Biochemist: The target is the core-binding domain of the probable integrase/recombinase aq_aa09 from Aquifex aeolicus: MEHFIDTYLYELRKVRDEKTIKKKEYLLKHLQDYSEDLPAFDQSEIFSFYEYLKNKNLKETTIRDILKEVRLFYEWLQ

The starting minibinder is: MKLSEIRERFYSLDESADVLKELVLLLLGGFFNPDEYKVFKEGDEVFSKIRGRWISRKEFIEEAVRIYEEMLRRLQ

Structural biologist: All structures and binding outcomes here are computed, not measured.

Biochemist: What about lysine in place of the binder's Leu13, isoleucine in place of Leu23 and tyrosine in place of Leu27?

Structural biologist: Together, these leucines cover target Gln43, Ile46, Tyr50 and Leu67. The design ranks far worse than its parent, the best design so far. It has no reliable placement, so contacts cannot explain why.

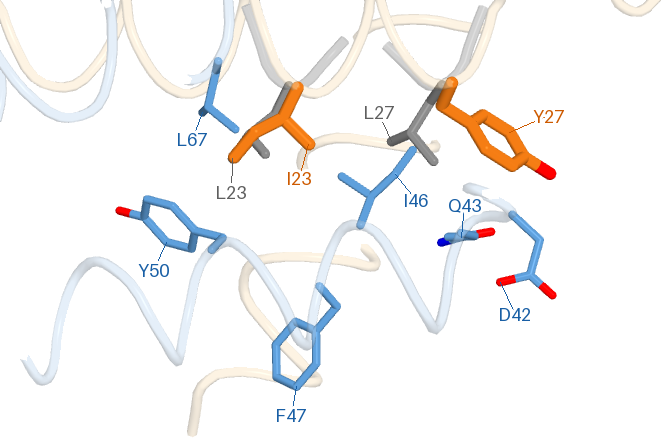
Tyrosine in place of Leu27 and isoleucine in place of Leu23 (old gray, new orange), with target Gln43, Ile46, Tyr50 and Leu67 in blue. The close-ups each come from a single predicted structure, whose polar contacts are dashed; only those that persist from model to model count as bonds in the text.

Biochemist: Tyrosine in place of Leu25?

Structural biologist: Leu25 rests against target Arg71. Predicted affinity hardly changes, although tyrosine keeps that contact and hydrogen-bonds to target Glu75. The parent stays.

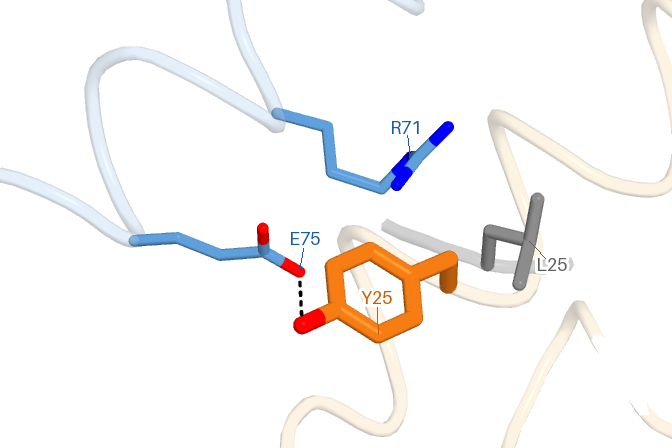
Tyrosine in place of Leu25, with target Arg71 and Glu75.

Biochemist: Alanine in place of Glu15?

Structural biologist: This loop glutamate hydrogen-bonds to the target's Tyr50 and pairs with its Lys54, but lies near its Glu60. The design ranks better and becomes the parent. Alanine touches only Tyr50, so relieving charge repulsion probably outweighs the lost bonds.

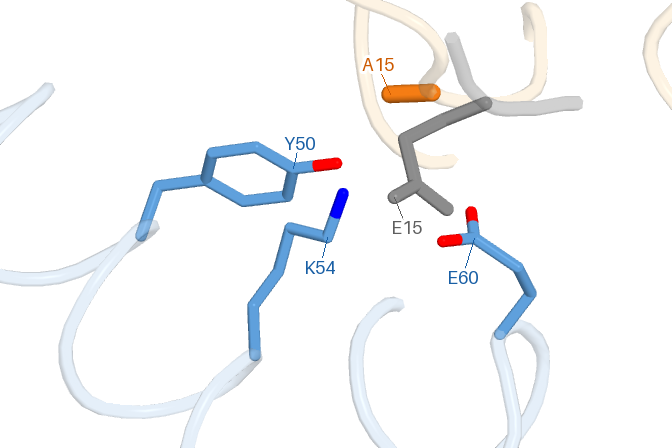
Alanine in place of Glu15, with target Tyr50, Lys54 and Glu60.

Biochemist: Tyrosine in place of Ile6, in the first helix?

Structural biologist: Ile6 touches target Gln43. The modelled interaction gets weaker. Tyrosine also reaches target Phe47, so the contacts leave the decline unexplained.

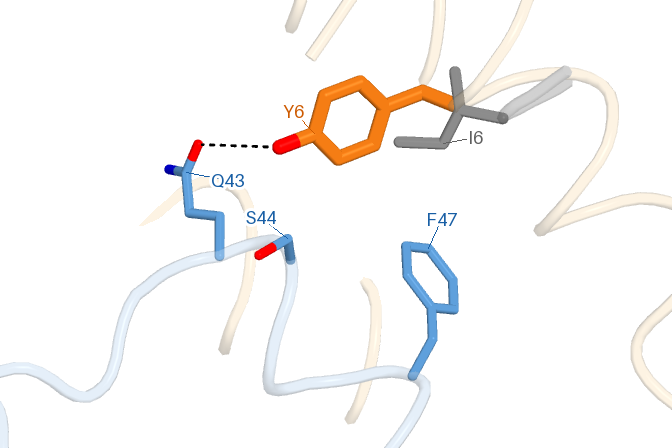
Tyrosine in place of Ile6, with target Gln43 and Phe47.

Biochemist: Arginine in place of Leu27, in the second helix?

Structural biologist: Leu27 meets target Asp42, Gln43 and Ile46. The ranking is similar, and the parent stays. Arginine retains the latter two contacts, perhaps through its hydrocarbon stem, while binder Tyr68 loses its hydrogen bond to Gln43.

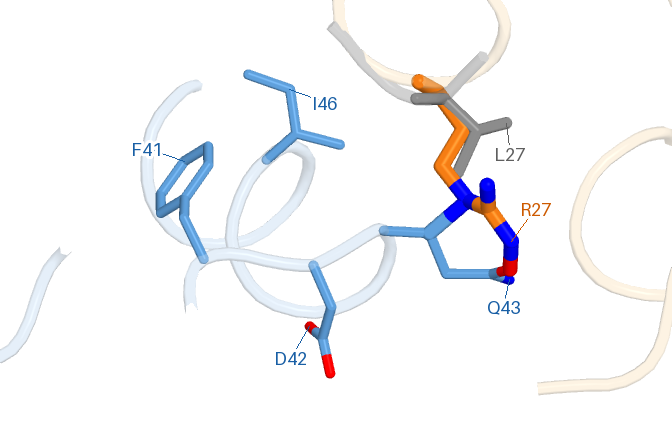
Arginine in place of Leu27, with target Asp42, Gln43 and Ile46.

Biochemist: Aspartate in place of Leu26?

Structural biologist: Leu26 nestles among target Phe41, Ile46, Leu67, Val70 and Arg71. Predicted affinity decreases. Aspartate forms a salt bridge with Arg71 but otherwise touches only Ile46. A short, charged side chain probably suits this greasy patch poorly.

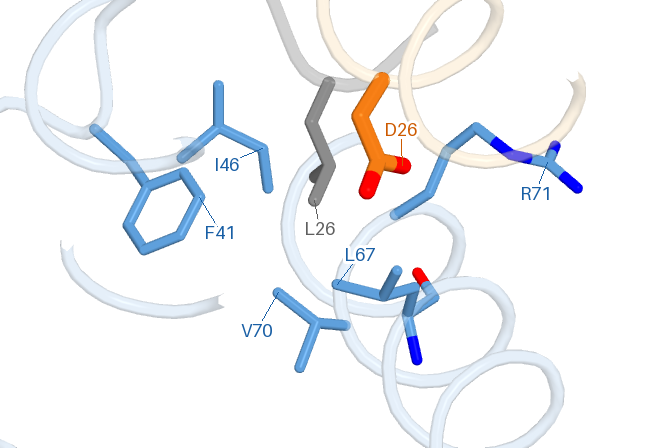
Aspartate in place of Leu26, with target Ile46, Leu67, Val70 and Arg71.

Biochemist: Methionine in place of Val19, alanine in place of Glu22 and tryptophan in place of Pro34?

Structural biologist: Val19 contacts target Tyr50, Glu60, Ile63 and Arg64. Glu22 lies against target Leu67 and Lys68 and pairs with Arg71, while Pro34 has no steady partner. The design is predicted to bind far worse. Methionine keeps valine's partners, alanine only grazes Leu67, and tryptophan finds no lasting contact. Losing glutamate's interactions may contribute, but no swap is isolated.

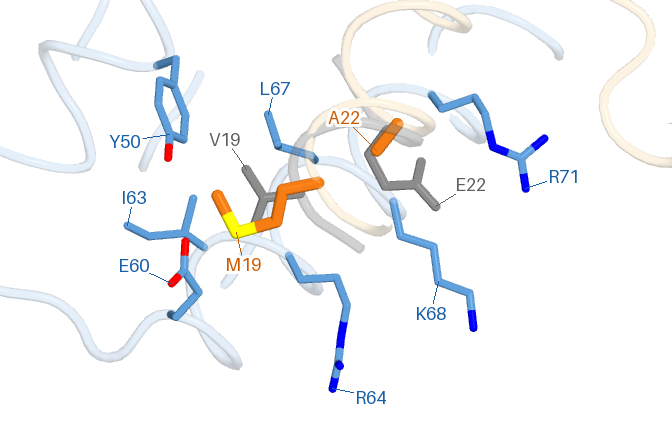
Methionine in place of Val19 and alanine in place of Glu22, with target Tyr50, Arg64, Leu67 and Arg71.

Biochemist: Methionine in place of Leu23?

Structural biologist: Leu23 sits against target Ile46, Tyr50 and Leu67. Predicted affinity holds about level, so leucine stays. Methionine exchanges Leu67 for target Phe47, apparently an even trade.

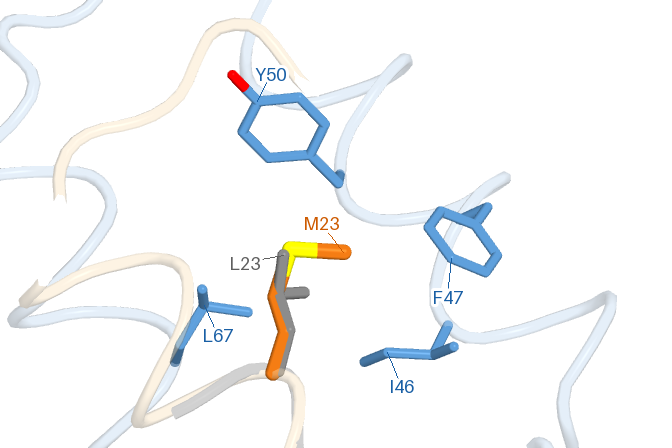
Methionine in place of Leu23, with target Ile46, Phe47, Tyr50 and Leu67.

Biochemist: Phenylalanine in place of Ile6, alanine in place of Tyr37 and lysine in place of Arg51?

Structural biologist: Of these, only Ile6 steadily touches the target, at Gln43. This ranks worse. None of the replacements holds a contact. A ring may fit poorly at position 6, though the loop swaps could also matter.

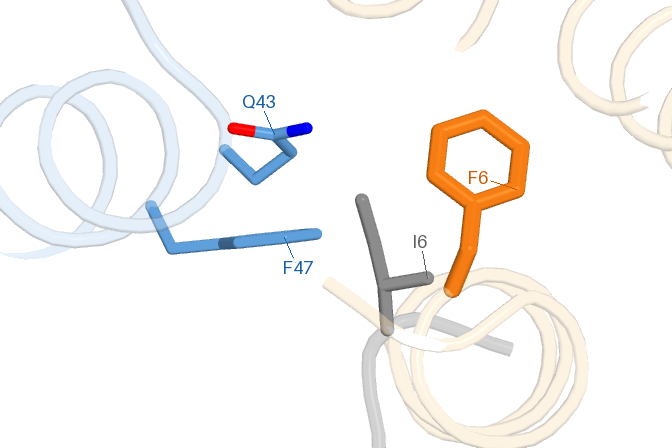
Phenylalanine in place of Ile6, with target Gln43 and Phe47.

Biochemist: Threonine in place of Asp18, aspartate in place of Glu22 and proline in place of Leu27?

Structural biologist: Asp18 and Glu22 pair with target Arg64 and Arg71 respectively, and Leu27 meets target Asp42, Gln43 and Ile46. Predicted affinity decreases sharply. No dependable arrangement emerges; proline might disrupt the helix, but the cause is uncertain.

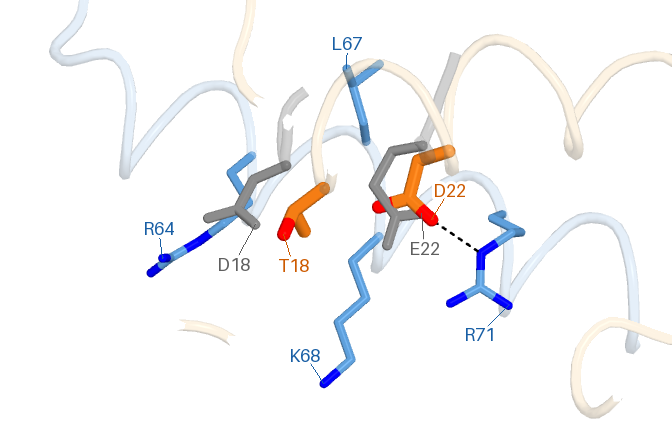
Aspartate in place of Glu22 and threonine in place of Asp18, with target Arg64 and Arg71.

Biochemist: Leucine in place of Arg9?

Structural biologist: Arg9 leans on target Phe47 and forms a salt bridge with target Glu51. The design is predicted to bind worse. Leucine keeps only Phe47, suggesting that the charge helps.

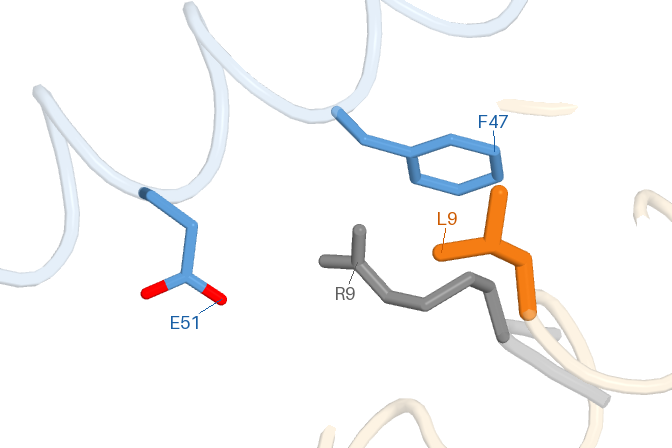
Leucine in place of Arg9, with target Phe47 and Glu51.

Biochemist: Isoleucine in place of Leu13, tyrosine in place of Leu26 and arginine in place of Leu27?

Structural biologist: Leu13 covers target Phe47 and Tyr50, and the others the patch around target Ile46. The modelled interaction gets weaker. Isoleucine keeps both partners, tyrosine gains target Gln43 and Tyr74 but loses Leu67, and arginine hydrogen-bonds to Gln43. Arginine alone is neutral, which points to the other swaps or the combination.

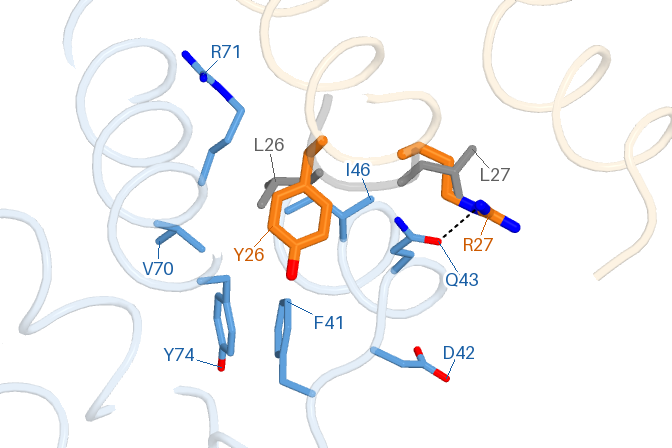
Tyrosine in place of Leu26 and arginine in place of Leu27, with target Gln43, Ile46 and Tyr74.

Biochemist: Valine in place of Phe10, threonine in place of Val19 and histidine in place of Leu25?

Structural biologist: The originals touch the target at Phe47, around Ile63 and at Arg71, respectively. The design ranks worse. Valine keeps Phe47 and histidine hydrogen-bonds to Arg71. Threonine hydrogen-bonds to target Glu60 but loses Val19's other partners, possibly a costly loss of nonpolar packing.

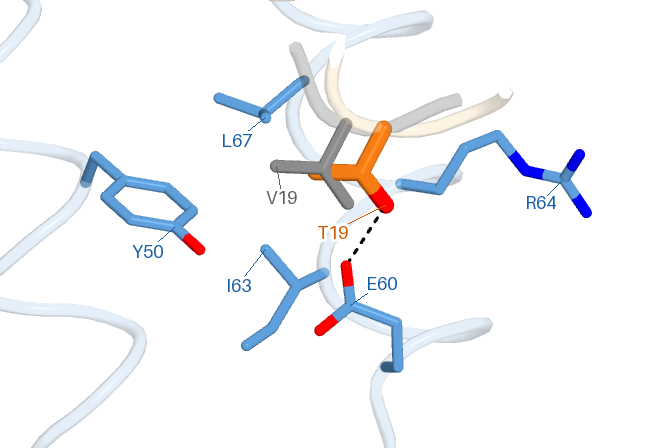
Threonine in place of Val19, with target Tyr50, Glu60, Ile63 and Arg64.

Biochemist: Alanine in place of Leu25?

Structural biologist: Leucine's only partner is target Arg71. Predicted affinity increases, making this the parent. Alanine just brushes Arg71, while binder Leu27 gains target Phe47. Less bulk may let the helix settle differently, though the contacts don't establish that.

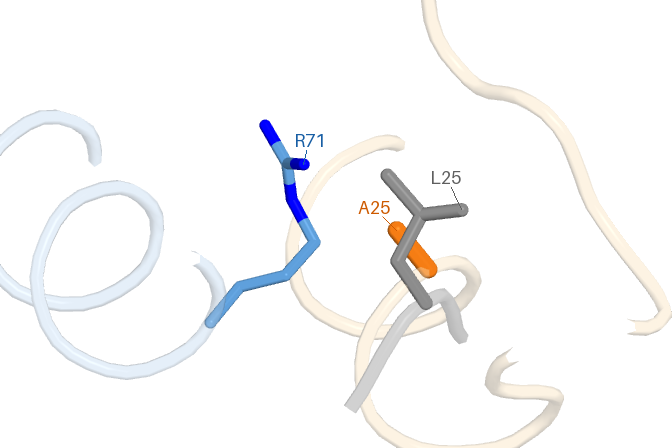
Alanine in place of Leu25, with target Arg71.

Biochemist: Glutamate in place of Arg9, lysine in place of Asp14 and glutamate in place of Ala25?

Structural biologist: Arg9 touches target Phe47, Asp14 pairs with target Lys54, and Ala25 skims target Arg71. The modelled interaction gets much weaker. Glu9 keeps Phe47 and Glu25 pairs with Arg71, but Lys14 loses the bridge to Lys54. The charge reversals plausibly cost more than the new pair returns.

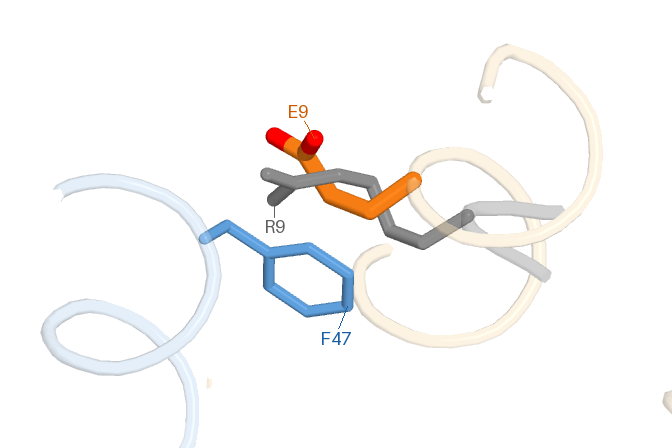
Glutamate in place of Arg9, with target Phe47.

Biochemist: Leucine in place of Phe10, tryptophan in place of Glu22 and methionine in place of Leu23?

Structural biologist: Phe10 now scarcely reaches target Phe47. Glu22 meets target Leu67, Lys68 and Arg71, and Leu23 meets target Tyr50 and Leu67. The design is predicted to bind better and becomes the parent. On the target, leucine rests against Phe47, tryptophan spans Arg64, Leu67, Lys68 and Arg71, and methionine adds Ile46 and Phe47. Broader packing may outweigh Glu22's lost salt bridge, but no single swap can take the credit.

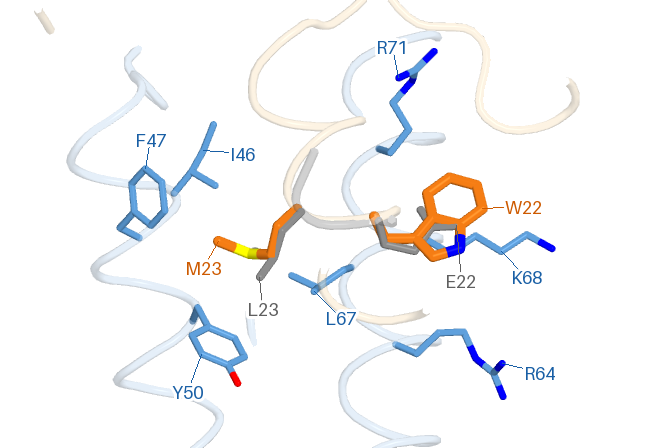
Tryptophan in place of Glu22 and methionine in place of Leu23, with target Phe47, Arg64, Leu67 and Arg71.

Biochemist: Glutamate in place of Asp18?

Structural biologist: Asp18 forms a salt bridge with target Arg64. The design ranks about the same, so the parent stays. Glutamate preserves the bridge, suggesting that either length serves.

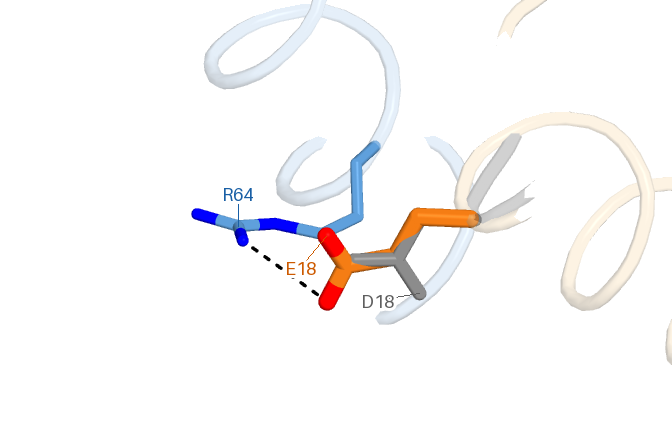
Glutamate in place of Asp18, with target Arg64.

Biochemist: Which design is best overall?

Structural biologist: The one carrying Leu10, Ala15, Trp22, Met23 and Ala25, which ranks far better than the start and has a confidently predicted interface: MKLSEIRERLYSLDASADVLKWMVALLLGGFFNPDEYKVFKEGDEVFSKIRGRWISRKEFIEEAVRIYEEMLRRLQ

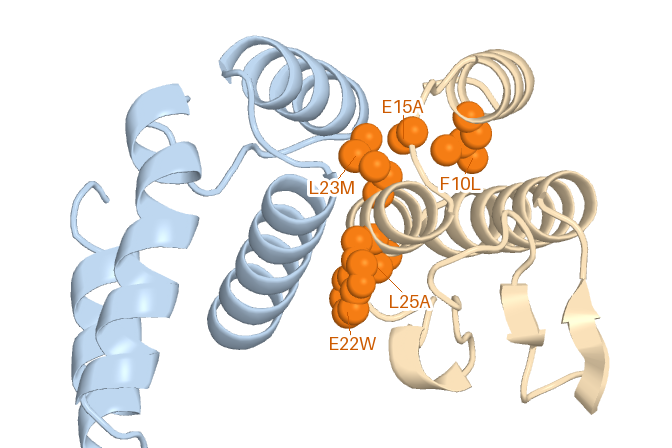
The final complex, with the target pale blue, the binder pale orange and side chains differing from the start as orange spheres.

Biochemist: What does this target want from a binder?

Structural biologist: The predictions favor nonpolar side chains at binder positions 10, 13, 19, 23 and 26, covering the target's helical face around Ile46, Phe47, Tyr50, Ile63 and Leu67. Alongside its companion swaps, binder Trp22 adds a broad ring against the target's basic side chains. Around that core, they favor arginine at binder position 9, acids at 14 and 18 near target Lys54 and Arg64, and small alanines at 15 and 25. Binder position 27 tolerates leucine or arginine.

They disfavor an acid at binder position 15 beside target Glu60, aspartate at 26 and an aromatic ring at 6. Less certainly, combined swaps argue against a polar residue at 19, proline at 27 and reversed charges at 9 and 14. An added hydrogen bond or salt bridge does not by itself mean higher predicted affinity, especially when nonpolar packing is lost.